# Side-chain choices in a minibinder for a Bacteroidota peptidase C-terminal domain protein

An exposed β-strand poses two chemical problems for a binder. Its backbone amides and carbonyls need partners in the correct register, and its side chains, some greasy and some charged, need a complementary surface. At this site the strand adjoins loops rich in asparagine, glutamine and glycine, whose polar groups must give up water wherever a binder covers them.

The target is a peptidase C-terminal archaeal/bacterial domain-containing protein from Bacteroidota, of which the sequence shown may be a single domain. The binder is a 74-residue minibinder. All structures and outcomes described here are computed rather than measured.

Target sequence: MLKNSFNLSITLLLLLGGLWSCEEVTDCLNGNYQNLEVVENTYTGRIEVTSRESDPGGDFYGNGDSGTYSFAWVNSHPTADVNFDITTPTGSVQMIIKDCQGVEVLNQTRSAGGNDTFSGVTRRGSAGTWLVSLIFTDFDGDGSYSLSPGD

Starting binder: GEFLVVTPKGEVLKVAKTRKEAEKFTKEQYKIQAKVDKEMEEVYAKGLLPDGTPATKEAQERYQARLRKAARAQ

Predicted starting complex, target first:
Amino acid sequence: MLKNSFNLSITLLLLLGGLWSCEEVTDCLNGNYQNLEVVENTYTGRIEVTSRESDPGGDFYGNGDSGTYSFAWVNSHPTADVNFDITTPTGSVQMIIKDCQGVEVLNQTRSAGGNDTFSGVTRRGSAGTWLVSLIFTDFDGDGSYSLSPGD
Amino acid sequence: GEFLVVTPKGEVLKVAKTRKEAEKFTKEQYKIQAKVDKEMEEVYAKGLLPDGTPATKEAQERYQARLRKAARAQ
Repeated sequence: MLKNSFNLSITLLLLLGGLWSCEEVTDCLNGNYQNLEVVENTYTGRIEVTSRESDPGGDFYGNGDSGTYSFAWVNSHPTADVNFDITTPTGSVQMIIKDCQGVEVLNQTRSAGGNDTFSGVTRRGSAGTWLVSLIFTDFDGDGSYSLSPGD
Repeated sequence: GEFLVVTPKGEVLKVAKTRKEAEKFTKEQYKIQAKVDKEMEEVYAKGLLPDGTPATKEAQERYQARLRKAARAQ
């Protein structure tokens, strides 16, 4: 009885402490650095990244270009306000954003022929270093994007 | 362009200008993690950190982070 009560109390305190102890906005700790992946930026067109620590954004251009461009962004908030828009006769651009835990908080594609603008707020994730990926498919135009910490 | 070293969950650990630099960093992290894993064997077996406190999931993660930091300083 006494030993089981102590074990239960310790387990409950540790679980509660774990739930309540994640509040410093720092790099998310990944407790195990195994199966690391090297992600290559393969986009053959042009893209600007104005900041990796504040409000990133910039213009991008393609002349039938494809590939992926990913960058890290330090986001101090659990969401982001996202805008991106394109003008292109063909192809598409997909924006995928993952939080510091790898949770996908945005996945939006815009393409030629109508649905060419996105403005919105990501799903809630964990503040820290986020991974922003732009995936271009036969992109033959221009566009722009901006990100800022949300609420 | 750029080469990002990422964890399976998507955390960016390094941005490198060449694939060789990214691969070198990755190999270094594997060596560091192997040392950490060896240090953690007794912790996993006993359920206790070296100072005798309970090795909860959070405590293990903090201890591993300290071990990686110490290993990188060498």

In the starting model, the binder's first strand pairs with a target strand, forming backbone hydrogen bonds from Leu4 to target Val39 and from Val6 to target Glu37. Binder Leu13, on the second strand, lies against target Tyr33 and Leu36, as does part of the first helix. The second helix reaches target Gly31 and Tyr33.

Each trial modifies the best design so far, called the reference, and is compared with it. Substitutions always refer to the binder.

## Trial 1: E2Y

Next to the reference, the E2Y variant is predicted to bind the target less well. Glu2, in the binder's N-terminal loop, forms a salt bridge with target Arg52, a hydrogen bond to target Tyr69 and a backbone hydrogen bond with target Asn41. Tyrosine is bulkier and lacks the negative charge that complements arginine, which may account for the loss. The variant has no reliably modeled pose, however, so its contacts cannot be examined. Glu2 stays.

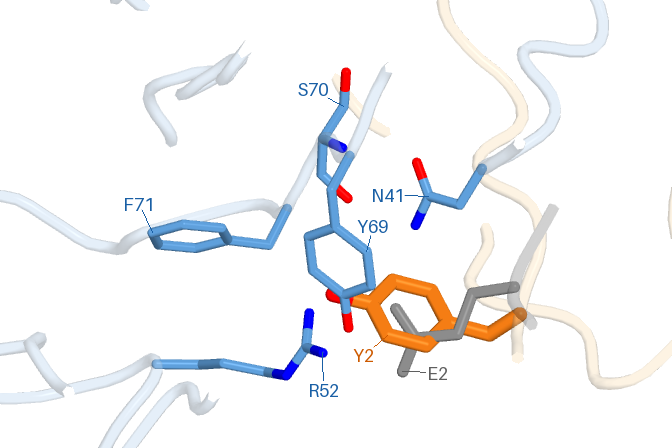
E2Y near target Asn41, Arg52 and Tyr69, with the old side chain in gray, the new one in orange and target residues in blue. These views use one predicted model apiece and draw its polar contacts as dashes; the text goes by what most predictions agree on, which may be fewer bonds.

## Trial 2: R19Y

When R19Y is modeled, the complex with the target is stabilized. Arg19, in the binder's first helix, forms a salt bridge with target Glu40. Tyr19 gives this up and rests against target Val38, while binder Val6 loses its packing against target Val39.

An exposed salt bridge often contributes little, because both charges are already well solvated by water. Covering a valine with an aromatic ring plausibly contributes more here. R19Y is carried into the reference.

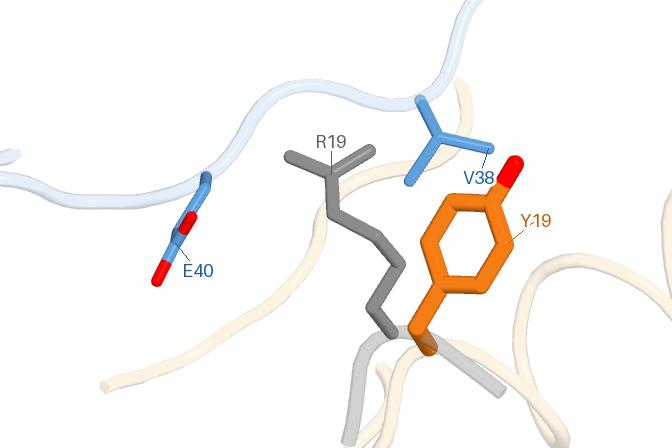
R19Y beside target Val38 and Glu40.

## Trial 3: E11S

For E11S, the prediction is much stronger binding. Glu11, in the loop between the binder's strands, only grazes target Cys28, Tyr33 and Cys100. Ser11 forms hydrogen bonds to target Asn30 and to the backbone of target Cys100 and Gly102. Elsewhere, binder Val6 regains target Val39, and binder Lys9 gains a backbone hydrogen bond with target Lys98. The backbone bond between binder Glu2 and target Asn41 disappears.

A serine hydroxyl sits close to the main chain and can both donate and accept hydrogen bonds. It probably lets this loop settle against the target where a long, charged side chain cannot fit. E11S joins R19Y in the reference.

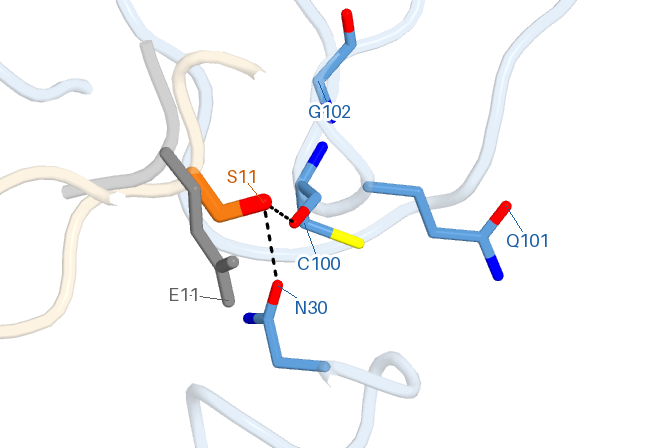
E11S among target Asn30, Cys100, Gln101 and Gly102.

## Trial 4: V6I

The V6I variant is predicted to bind about as well as the reference. On the binder's first strand, Ile6 keeps the backbone hydrogen bond with target Glu37 and the packing against target Glu37 and Val39 that Val6 provides. Both residues are β-branched and suit a strand, and the extra methylene finds no new partner. Val6 is retained.

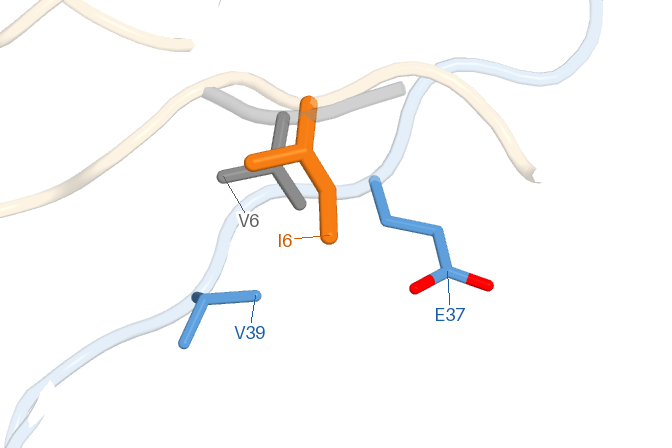
V6I against target Glu37 and Val39.

## Trial 5: F3Y

Compared with the reference, the F3Y variant has about the same predicted affinity. Phe3, also on the first strand, lies across target Val38 and Glu40, and Tyr3 does likewise. The pose shifts and brings binder Arg66 against target Trp20, without a net benefit. The shared ring appears to do the work, with little added by the hydroxyl. The reference keeps Phe3.

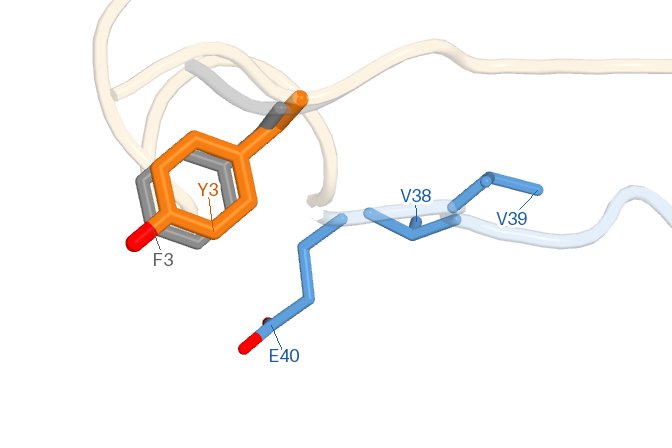
F3Y alongside target Val38, Val39 and Glu40.

## Trial 6: K17E

Modeling K17E leaves the stability of the complex essentially unchanged. Position 17 lies in the loop before the binder's first helix, and neither lysine nor glutamate makes a lasting contact with the target. A charge reversal is probably inconsequential at this distance from the interface. The substitution is not kept.

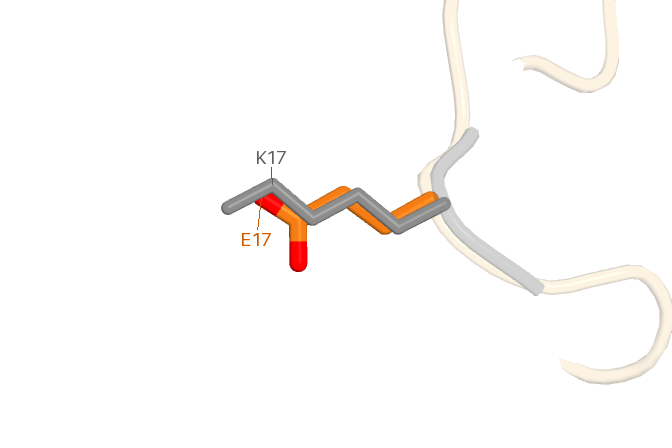
K17E, with no target residue close enough to be drawn.

## Trial 7: Y30Q

For Y30Q, the prediction is no appreciable difference in binding. Tyr30, in the binder's first helix, packs against target Gln34 and Leu36 and forms a hydrogen bond to the Leu36 backbone. Gln30 holds no persistent contact with the target.

The lost contacts do not explain the neutral result, and they show that an interaction visible in a model may contribute little overall. Tyr30 remains in the reference.

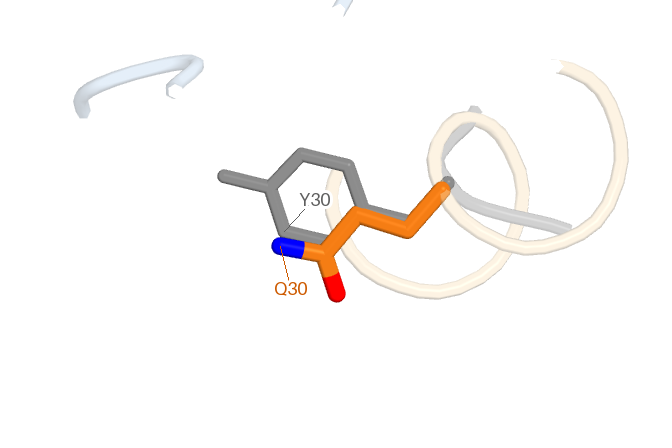
Y30Q, shown without target residues because none is near enough.

## Trial 8: L13F and R72T

The variant carrying L13F and R72T is predicted to bind the target more weakly. Leu13, on the binder's second strand, fits against target Tyr33 and Leu36. Phe13 keeps these partners and also reaches target Leu29. In the second helix, Arg72 just brushes target Tyr33, whereas Thr72 makes no regular contact. Binder Gln33 also loses its packing against target Tyr33.

The larger ring may disturb the fit around that tyrosine, or the arginine may matter more than its light contact suggests. This trial cannot separate the two effects, and neither substitution is kept.

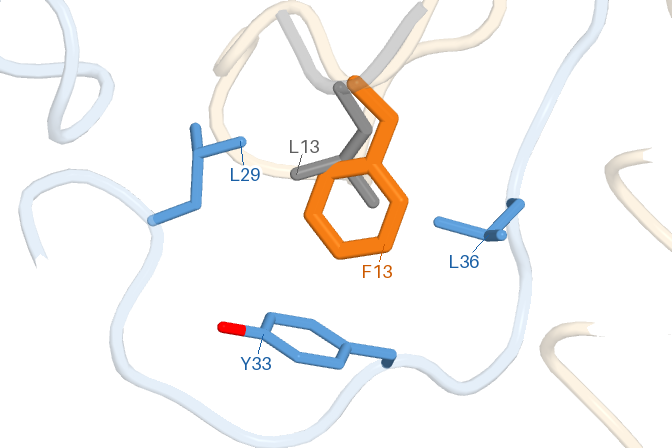
L13F among target Leu29, Tyr33 and Leu36.

## Trial 9: Y30K

Set beside the reference, the Y30K variant is expected to bind equally well. Lys30 only skims target Tyr33 and gives up the tyrosine's interactions with target Gln34 and Leu36. As with glutamine, the lost contacts carry no evident cost, so this helix position seems tolerant of flexible polar side chains. The reference is unchanged.

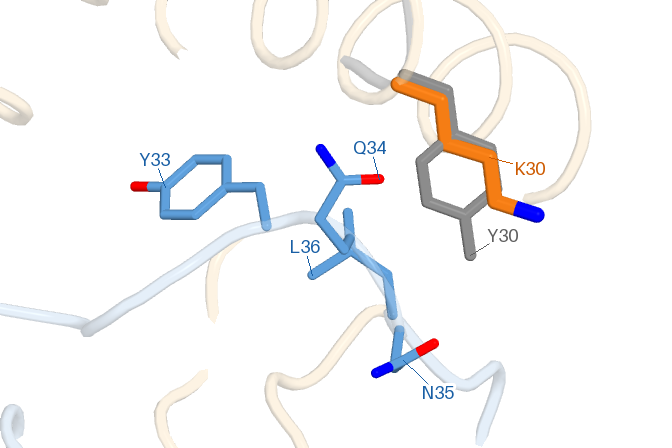
Y30K near target Tyr33, Gln34, Asn35 and Leu36.

## Trial 10: D37E

When D37E is modeled, the complex is about as stable as before. Asp37, in the binder's first helix, forms a hydrogen bond with target Gln34 that the longer Glu37 does not maintain.

The pose also shifts. Binder Arg68 moves its packing from target Tyr33 to Gly31, and binder Gln33 loses its packing against Tyr33. Binder Arg72 now lies against that tyrosine and forms a hydrogen bond to target Asn30. These gains and losses may roughly cancel. Asp37 stays.

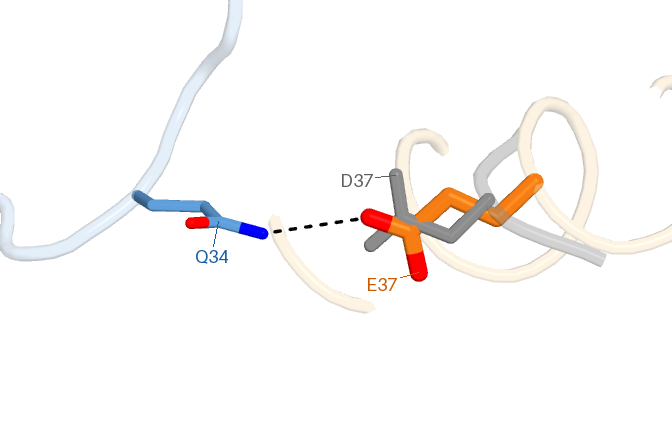
D37E beside target Gln34.

## Trial 11: S11E and E61Q

For S11E together with E61Q, the prediction is much weaker binding. S11E removes the loop hydroxyl that bonds to target Asn30, Cys100 and Gly102. E61Q neutralizes a residue in the second helix that has no stable contact with the target. The variant cannot be placed on the target with confidence, so its new contacts are unknown.

The return to glutamate is the likelier cause, since it reverses the large gain isolated in trial 3. A contribution from Gln61 cannot be excluded. Both substitutions are discarded.

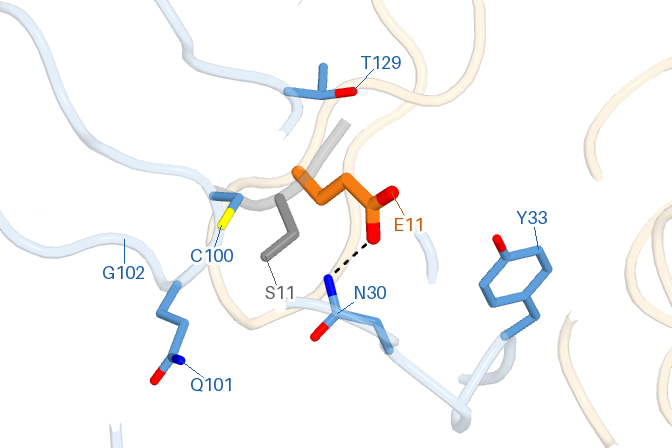
S11E near target Asn30, Tyr33, Cys100, Gln101, Gly102 and Thr129.

## Trial 12: P8A

The P8A variant is predicted to bind the target about as well. Pro8, in the loop after the binder's first strand, rests on target Asn35, which the smaller Ala8 scarcely reaches. Neither this contact nor the backbone constraint of the proline ring appears to be essential. With nothing gained, Pro8 is retained.

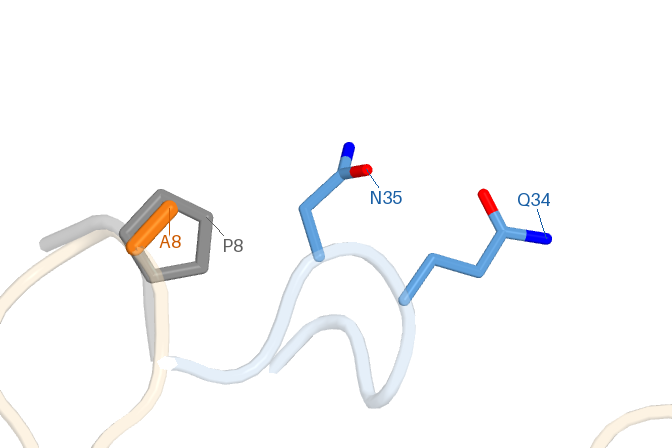
P8A next to target Gln34 and Asn35.

## Trial 13: K17R

Relative to the reference, the K17R variant shows no real change in computed binding. Arginine preserves the positive charge in this binder loop and, like lysine, finds no steady partner on the target. Together with K17E, this suggests that the target is indifferent to the charge at position 17. Lys17 stays.

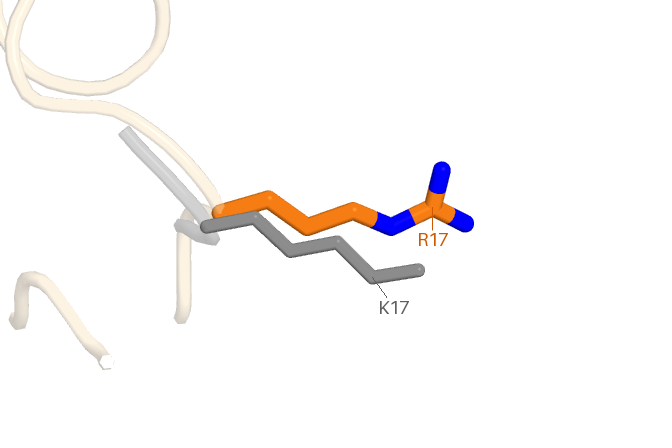
K17R, with no target residue within drawing range.

## Trial 14: E21W

Modeling E21W neither stabilizes nor destabilizes the complex appreciably. Glu21, in the binder's first helix, has no sustained contact with the target, and Trp21 acquires none. Unlike Tyr19 nearby, this aromatic side chain apparently finds no target surface to cover. The substitution is not adopted.

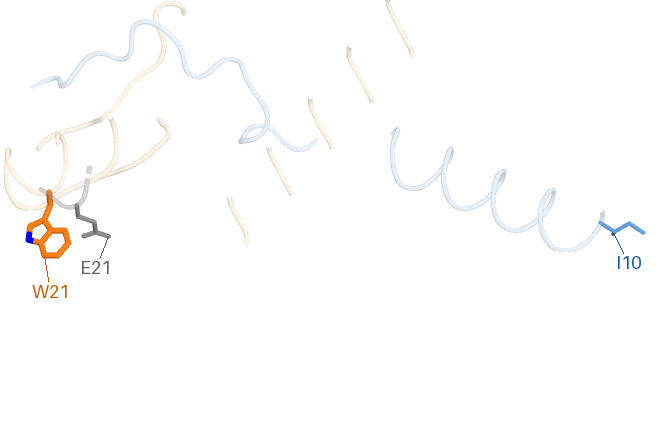
E21W with target Ile10.

## Trial 15: S11L

For S11L, the prediction is a large loss of binding. Leucine cannot reproduce the hydrogen bonds from Ser11 to target Asn30 and the backbone of Cys100 and Gly102, and the variant yields no dependable pose.

Both a charged and a nonpolar residue have now fared far worse than serine in this binder loop. Charge alone therefore seems an insufficient explanation, and small size, the hydroxyl or both probably matter. Ser11 is kept.

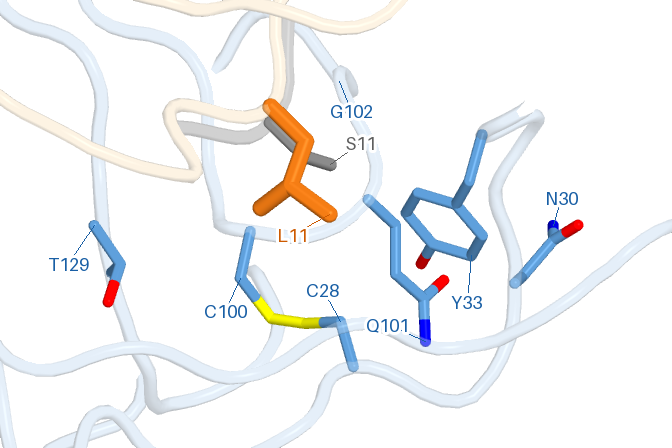
S11L near target Cys28, Asn30, Tyr33, Cys100, Gln101 and Gly102.

## Trial 16: Y30H and E61M

The variant carrying Y30H and E61M is predicted to bind the target better. In the binder's first helix, His30 preserves the tyrosine's packing against target Gln34 and Leu36 and its hydrogen bond to the Leu36 backbone. In the second helix, where Glu61 has no lasting partner, Met61 lies along target Leu29, Asn30 and Gly31. The pose shifts, bringing binder Arg62 against target Leu29 and binder Ser11 against target Gln101, while binder Thr26 leaves target Leu36.

Methionine is flexible and nonpolar, which suits it to covering a leucine and the adjoining backbone. That new surface is a plausible source of the gain, but neither substitution is tested alone, so the credit belongs to the pair. Both enter the reference.

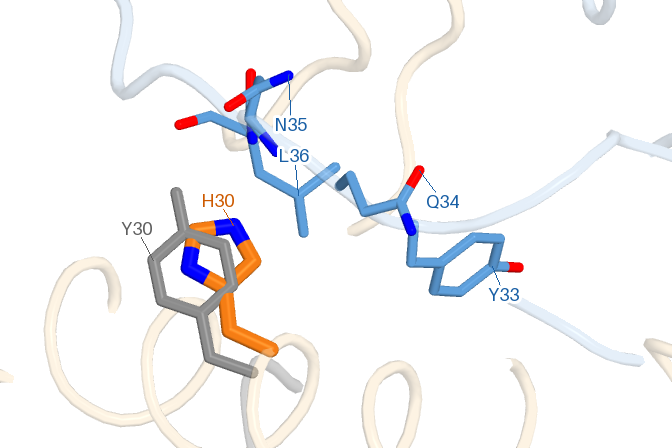
Y30H beside target Tyr33, Gln34, Asn35 and Leu36.

## Trial 17: L13N

Next to the reference, the L13N variant is predicted to bind less well. On the binder's second strand, Asn13 still touches target Tyr33 and Leu36, as Leu13 does, and adds a hydrogen bond to Tyr33. Binder Thr26 regains target Leu36, while binder Val6 loses its packing against target Glu37.

Burying an amide between an aromatic ring and a leucine carries a desolvation cost, which the new hydrogen bond probably fails to repay. Leu13 stays.

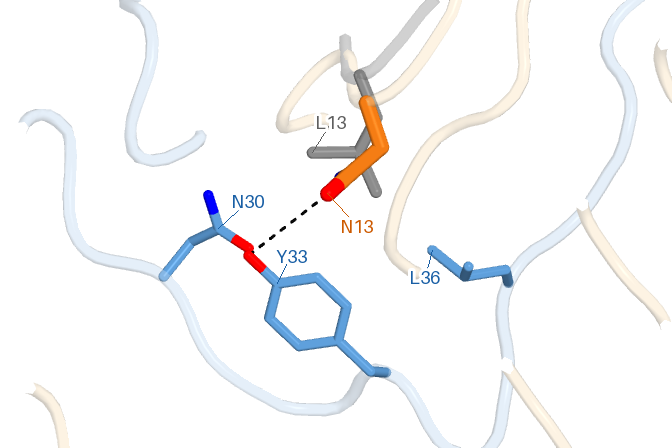
L13N among target Asn30, Tyr33 and Leu36.

## The resulting design

The best design is the reference established in trial 16, carrying E11S, R19Y, Y30H and E61M. It is predicted to bind far better than the starting binder, and its interface is modeled with confidence.

Final binder: GEFLVVTPKGSVLKVAKTYKEAEKFTKEQHKIQAKVDKEMEEVYAKGLLPDGTPATKEAQMRYQARLRKAARAQ

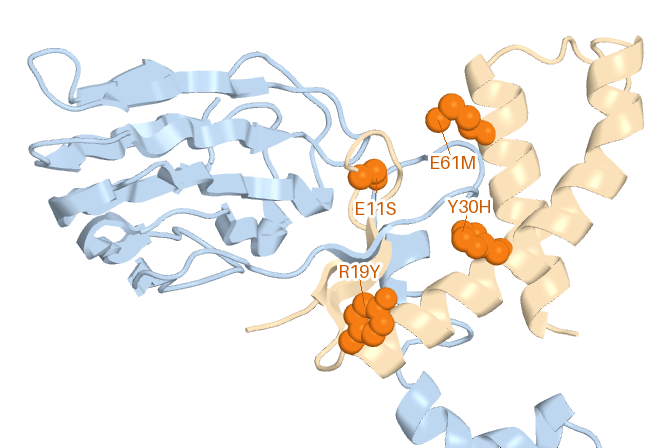
The whole final complex, with the target in pale blue, the binder in pale orange and the side chains that differ from the start as orange spheres.

## What this target wants from a binder

The predictions favor a binder that pairs backbone to backbone with target Glu37 and Val39 and covers the neighboring nonpolar side chains. Binder positions 3 to 6 form this strand, with either phenylalanine or tyrosine accepted at 3 and either valine or isoleucine at 6. At binder position 19, a tyrosine against target Val38 is preferred to an arginine paired with target Glu40.

The strongest predicted preference is at binder position 11, where a small hydroxyl-bearing residue can bond to target Asn30 and the backbone around Cys100. Leucine is the best residue tried at position 13, against target Tyr33 and Leu36. His30 and Met61 are favored as a pair, with the methionine extending the interface over target Leu29 to Gly31. The substitutions tried at binder positions 8, 17, 21 and 37 make little difference, as do glutamine and lysine at 30.

The models argue against glutamate or leucine at binder position 11, asparagine at 13, and Phe13 combined with Thr72. They also disfavor tyrosine in place of Glu2, although that residue is not among the final design's contacts. Overall, they favor polar groups that fit closely against the target's loops and nonpolar groups that cover its exposed valine and leucine side chains.